# A minibinder against the CRIM domain of MAPKAP1

The starting design is a 73-residue minibinder that lays two helices against the CRIM domain of human MAPKAP1, a subunit of target of rapamycin complex 2.

Target sequence: QSILSVRLEQCPLQLNNPFNEYSKFDGKGHVGTTATKKIDVYLPLHSSQDRLLPMTVVTMASARVQDLIGLICWQYTSEGREPKLNDNVSAYCLHIAEDDGEVDTDFPPLDSNEPIHKFGFSTLALVEK

Starting binder: SLQRRIRRAFSNGLILYNADAPSGNKTAVAIKYMLLMVQKIERLLIKDGSPENKKILEKLEEIRKILEEIRNQ

The binder's first helix sets N12, I15, L16 and A19 against a largely hydrophobic patch around target I96, F107, F119 and F121. From the second helix, L36 and M37 also meet F107. Binder R4, R5, R8, K40 and R43 form salt bridges along an acidic target loop running from E98 to D106. Throughout, residues numbered 96 or higher are the target's, and the others are the binder's.

Nothing here is measured: the structures are predicted, and each effect comes from comparing computed interfaces.

## Step 1: R8T

What happens when threonine replaces R8 on the first helix?

Predicted binding is about the same, and the starting design stays. The arginine hydrogen-bonds to the backbone of target A97 and pairs with E98, whereas the short threonine makes no lasting contact. Those polar links appear dispensable here.

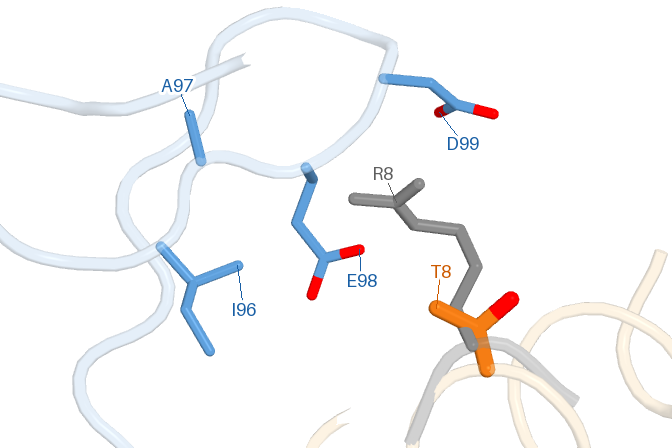
R8T near target I96, A97, E98 and D99, with the old side chain gray, the new one orange and target residues blue. Here and below, any dashes link polar atoms that lie close in one sampled model; the description keeps to bonds found in a majority of the models.

## Step 2: L16M

How does methionine compare with leucine at position 16, over the hydrophobic patch?

It makes predicted binding slightly stronger, and L16M is carried forward. M16 keeps target I96, F119 and F121 and trades F107 for L110. Elsewhere, binder Y33 picks up F107, while A19 loses its backbone hydrogen bond to K118. The flexible, unbranched methionine may fit the patch a little more easily.

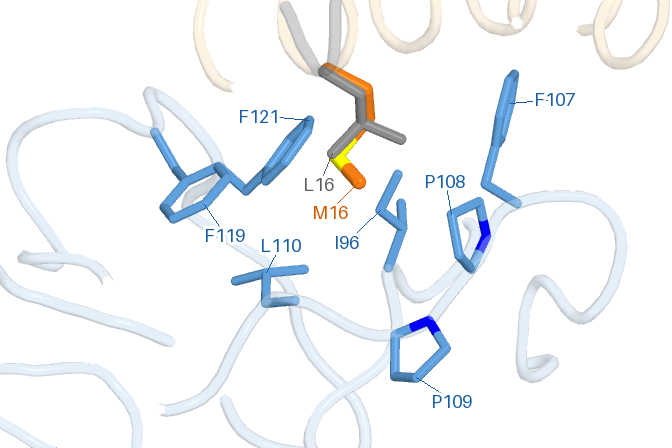
L16M among target I96, F107, L110, F119 and F121.

## Step 3: A9Y + V29W

What follows from adding an aromatic side chain to each helix?

Predicted binding is far weaker, so neither substitution is kept. Beforehand, A9 only grazes target F107 and V29 has no regular partner. Afterward, the binder cannot be placed reliably on the target. The added bulk may disturb its fit, but this step cannot say which ring matters.

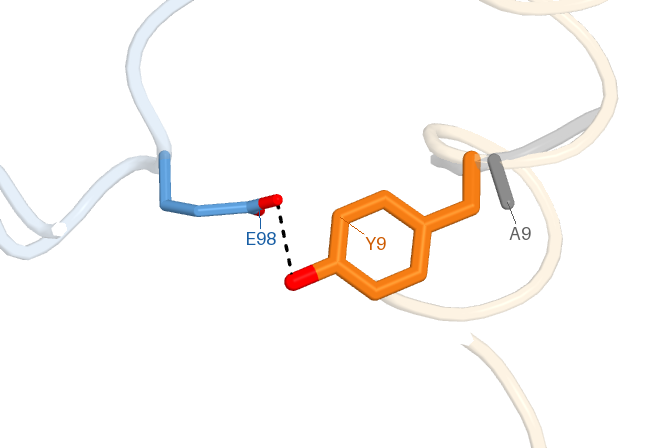
A9Y beside target E98.

## Step 4: Y33M

What if Y33, on the second helix, becomes methionine?

The result is much weaker predicted binding, and tyrosine stays. Its ring rests against target F107 and P108, while the methionine variant has no dependable modelled placement. Aromatic rings pack well against phenylalanine and proline, and a flexible chain may be a poor replacement.

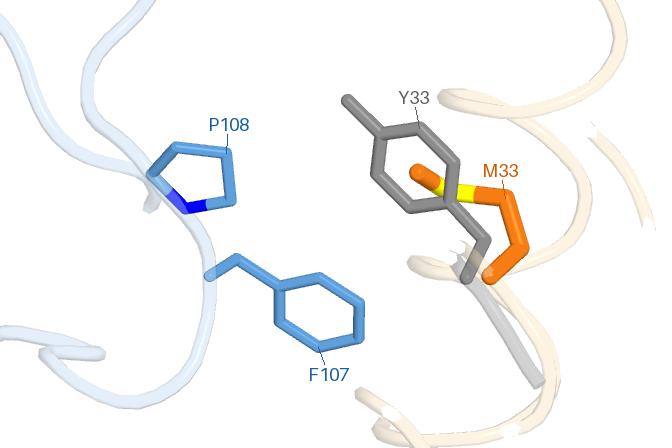
Y33M with target F107 and P108.

## Step 5: D20Y + N25D

How does the design fare with tyrosine at 20 on the first helix and aspartate at 25 in the following loop?

Predicted binding is stronger, and both substitutions join the best design so far. D20 has no persistent contact, but Y20 lies against target D111, E114 and F119 and hydrogen-bonds to the D111 backbone. Position 25 stays out of the interface. Binder K40 adds packing against D104, and M16 lets go of I96. The gain could reflect the new contacts, the removal of a charge near acidic residues, or a change in the loop.

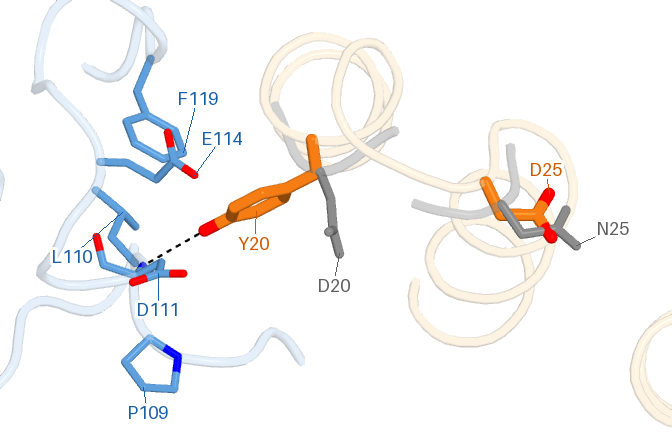
D20Y + N25D, with target L110, D111, E114 and F119.

## Step 6: R8H

What does histidine do in place of R8?

Slightly weaker predicted binding follows, so arginine remains. H8 hydrogen-bonds to target E98 but gives up the salt bridge and the link to the A97 backbone. Threonine also lacks these, at no apparent cost, so their loss alone does not explain the dip.

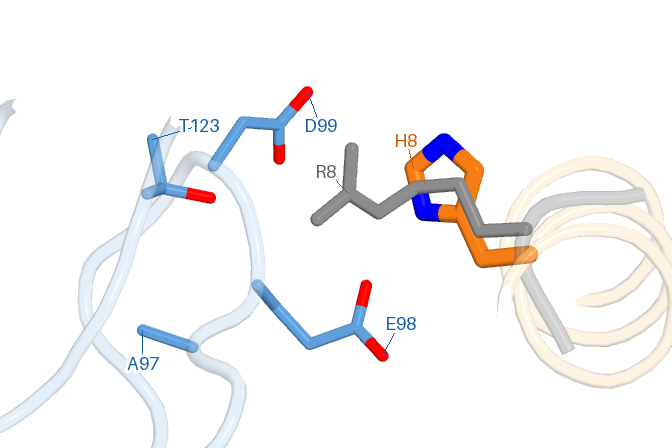
R8H near target A97, E98, D99 and T123.

## Step 7: A19W + M37F

What happens when an interface residue on each helix grows into an aromatic one?

Predicted binding becomes far weaker, and the pair is dropped. A19 sits against target K118 and F119, and M37 against F107. With the larger rings, no trustworthy arrangement of the complex emerges. Crowding at either site is plausible, though neither substitution is tested alone.

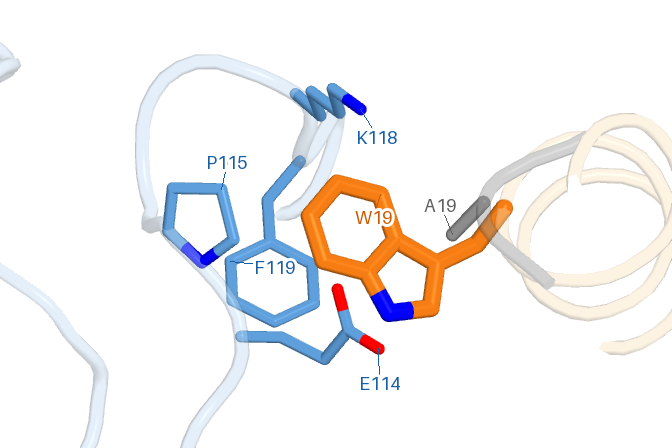
A19W with target E114, P115, K118 and F119.

## Step 8: R8K + Y20E

How do lysine at 8 and glutamate at 20 act together on the first helix?

They leave predicted binding essentially unchanged and are not adopted. K8 forms a salt bridge with target D99 in place of arginine's contacts with A97 and E98. E20 loses all the tyrosine's contacts. New packing by binder I15 on F119, and by M16 on I96 and P108, may compensate.

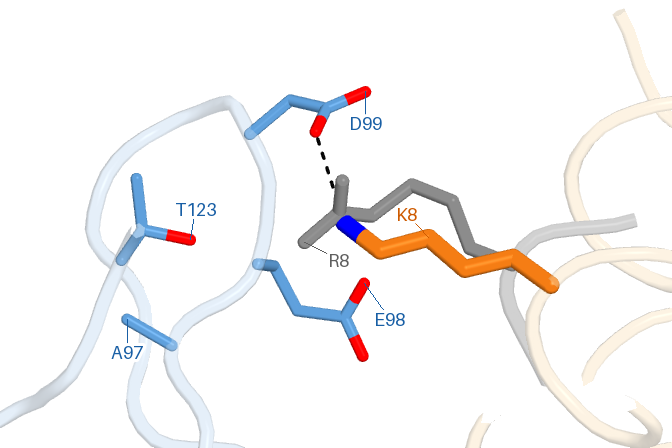
R8K near target A97, E98, D99 and T123.

## Step 9: A21E

What is the effect of glutamate at position 21 on the first helix?

Predicted binding is weaker, so alanine is retained. Neither residue holds a contact with the target, leaving no direct explanation. Elsewhere, binder R5 loses its salt bridge to E98 and K40 its packing on D104, so the effect may be indirect.

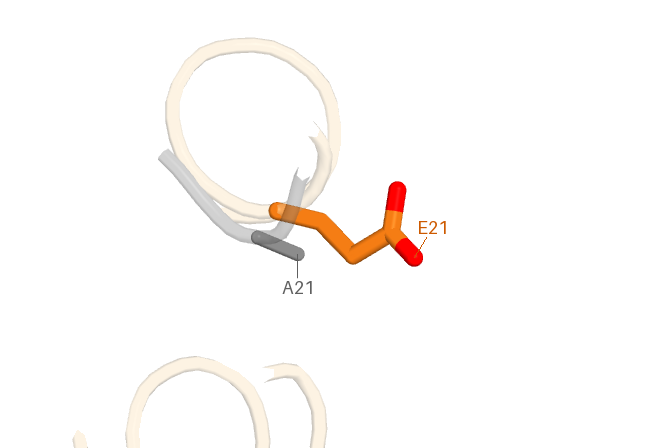
A21E, with no target residue close enough to be drawn.

## Step 10: R8K + N12D

What if lysine at 8 is paired with aspartate at 12, one helical turn away?

This pair gives stronger predicted binding and is carried forward. K8 keeps the hydrogen bond to the target A97 backbone but leaves E98. D12 touches I96 and F121 as asparagine does and adds F107, while binder M16 regains I96. Closer packing may outweigh both the like charge of nearby target D104 and the lost salt bridge between binder K40 and D106. This step alone cannot divide the credit.

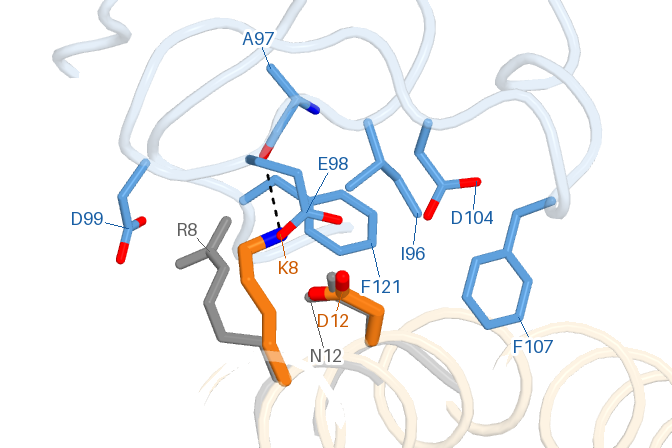
R8K + N12D among target I96, A97, E98, D104, F107 and F121.

## Step 11: K8R + V29W

What comes of restoring arginine at 8 while placing tryptophan at 29 on the second helix?

Predicted binding is far weaker, and the best design so far stands. In that design, K8 bonds to the target A97 backbone and V29 makes no stable contact. The variant's position on the target is too uncertain for its contacts to be read.

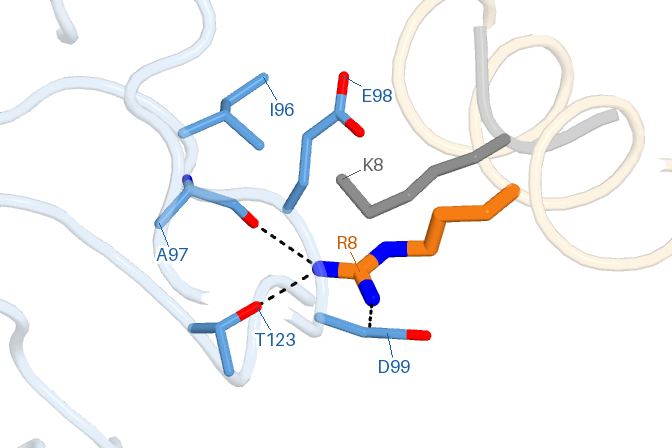
K8R near target I96, A97, E98, D99 and T123.

## Step 12: K8R

And what does K8R do alone?

Predicted binding holds about level, so lysine stays. R8 retains the A97 hydrogen bond and adds salt bridges to target E98 and D99, without evident benefit. This points to V29W as the source of the loss in step 11, and to N12D as the source of the gain in step 10.

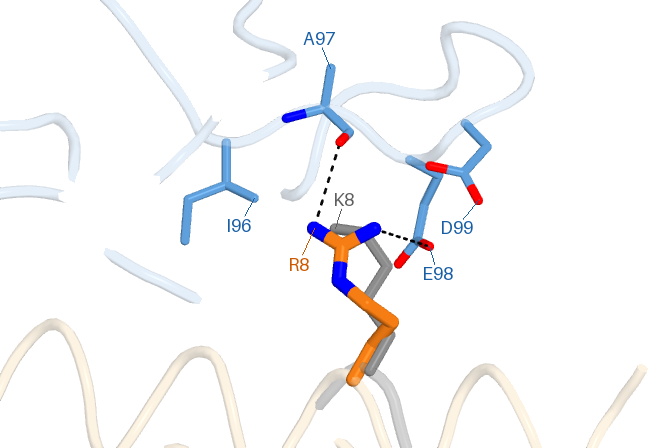
K8R with target I96, A97, E98 and D99.

## Step 13: A9Y + V29W

How does the aromatic pair from step 3 fare in the best design so far?

Again predicted binding is much weaker, and the pair is discarded. Where A9 brushes target F107, Y9 leans on E98 and hydrogen-bonds to it. W29 finds no partner. Binder R5 loses its salt bridges to D100 and E102, and D12 leaves F107. Tryptophan may disturb the binder's own packing, and tyrosine's share is unclear.

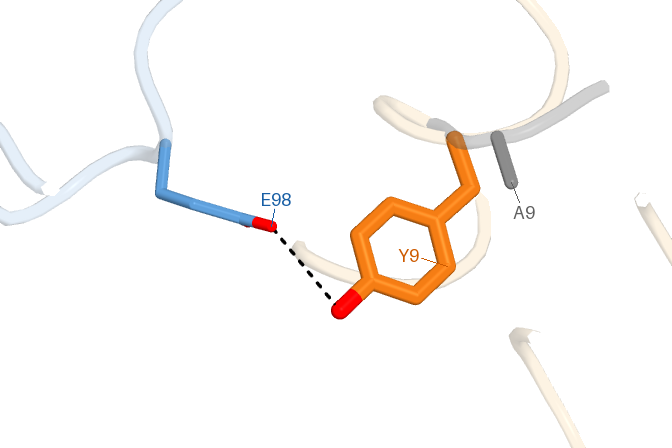
A9Y next to target E98.

## Step 14: Y33M

What does methionine at 33 do now that the first helix has changed?

Predicted binding is weaker, and Y33 is kept. The tyrosine covers target F107 and P108, but methionine only skims F107. Binder M16 also loses F119, and R5 its salt bridge to E98. The cost is smaller than in step 4, yet both results suggest that this site suits a broad ring.

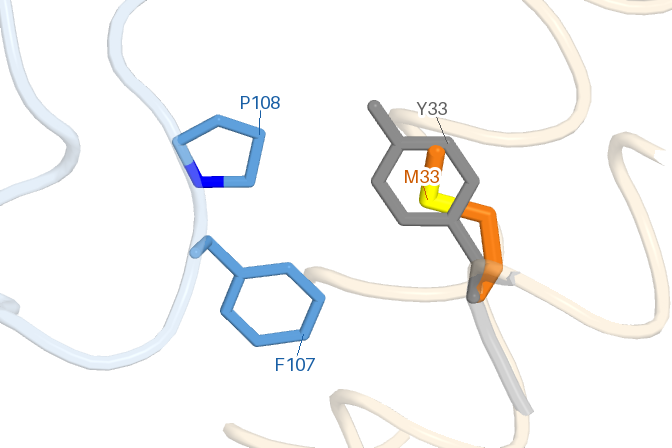
Y33M beside target F107 and P108.

## Step 15: A9Y + A28P

What happens when tyrosine at 9 comes with proline at 28, early in the second helix?

The variant has far weaker predicted binding and is set aside. Y9 again engages target E98, while binder R5 loses its salt bridges to E98, D100 and E102. Position 28 has no steady partner before or after. Tyrosine may displace R5, or proline may alter the helix, and the two effects cannot be separated.

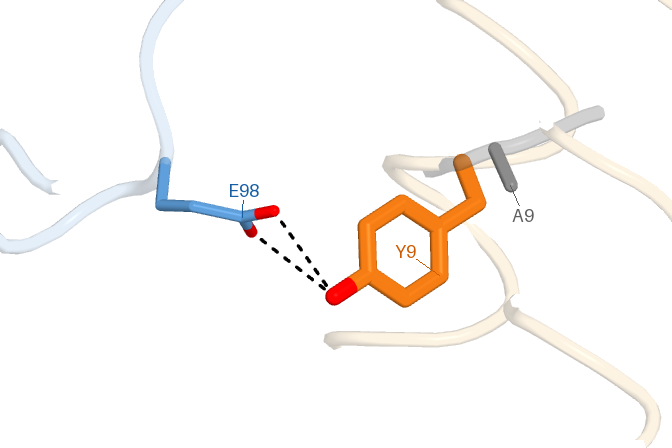
A9Y with target E98.

## Step 16: L36P

How does the second helix respond to proline in place of L36?

Predicted binding is far weaker, so leucine stays. L36 contacts target F107 and P108, whereas proline reaches only F107. On the other helix, R5 loses its salt bridges. Proline lacks the backbone NH needed for helical hydrogen bonding, so distortion probably adds to the lost packing.

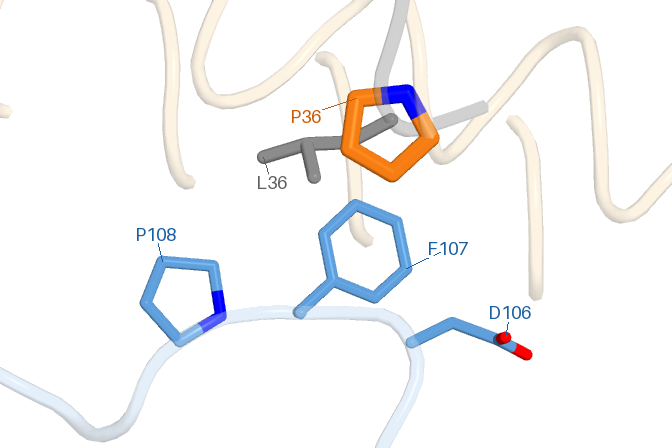
L36P near target D106, F107 and P108.

## Step 17: Y20E

What does glutamate at 20 do by itself?

There is little change in predicted binding, and tyrosine remains. The contacts with target D111, E114 and F119 vanish, as do the salt bridges of binder R5. In possible compensation, I15 gains F119, A19 hydrogen-bonds through its backbone to K118, and Q39 hydrogen-bonds to D106. The tyrosine's contacts therefore seem optional, and the cause of the gain in step 5 stays unresolved.

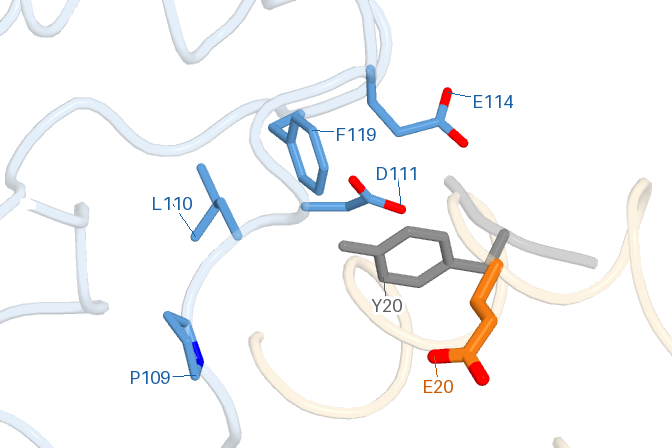
Y20E with target L110, D111, E114 and F119.

## The final design

The overall best is the design from step 10, carrying R8K + N12D + L16M + D20Y + N25D. Its predicted binding is far stronger than that of the starting design, and its interface is modelled with confidence.

Final binder: SLQRRIRKAFSDGLIMYNAYAPSGDKTAVAIKYMLLMVQKIERLLIKDGSPENKKILEKLEEIRKILEEIRNQ

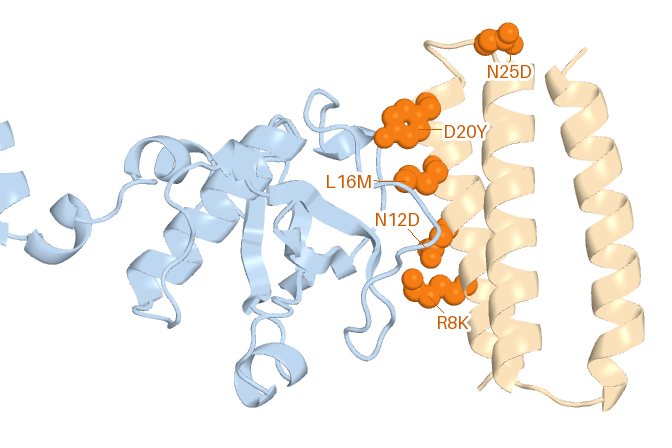
The whole final complex, with the target pale blue, the binder pale orange and side chains that differ from the start as orange spheres.

## What this target wants from a binder

The predictions favor close packing over target I96, F107, P108, F119 and F121. On the binder's first helix, that means aspartate over asparagine at 12 and a slight preference for methionine over leucine at 16, alongside nonpolar I15 and small A19. On the second, they favor an aromatic ring at 33 and a helix-compatible hydrophobic residue such as leucine at 36, with M37 also meeting F107.

Basic binder residues at 4, 5, 40 and 43 complement the target's acidic loop, although none is varied directly. Extra contacts do not always help: position 8 accepts arginine, lysine or threonine, and position 20 does about as well with glutamate as with tyrosine.

The predictions disfavor proline at 36, methionine at 33, glutamate at 21 and, by inference, tryptophan at 29, even though the last two make no lasting target contact. A19W + M37F and A9Y + A28P are also best avoided as pairs, with the role of each individual substitution still unknown.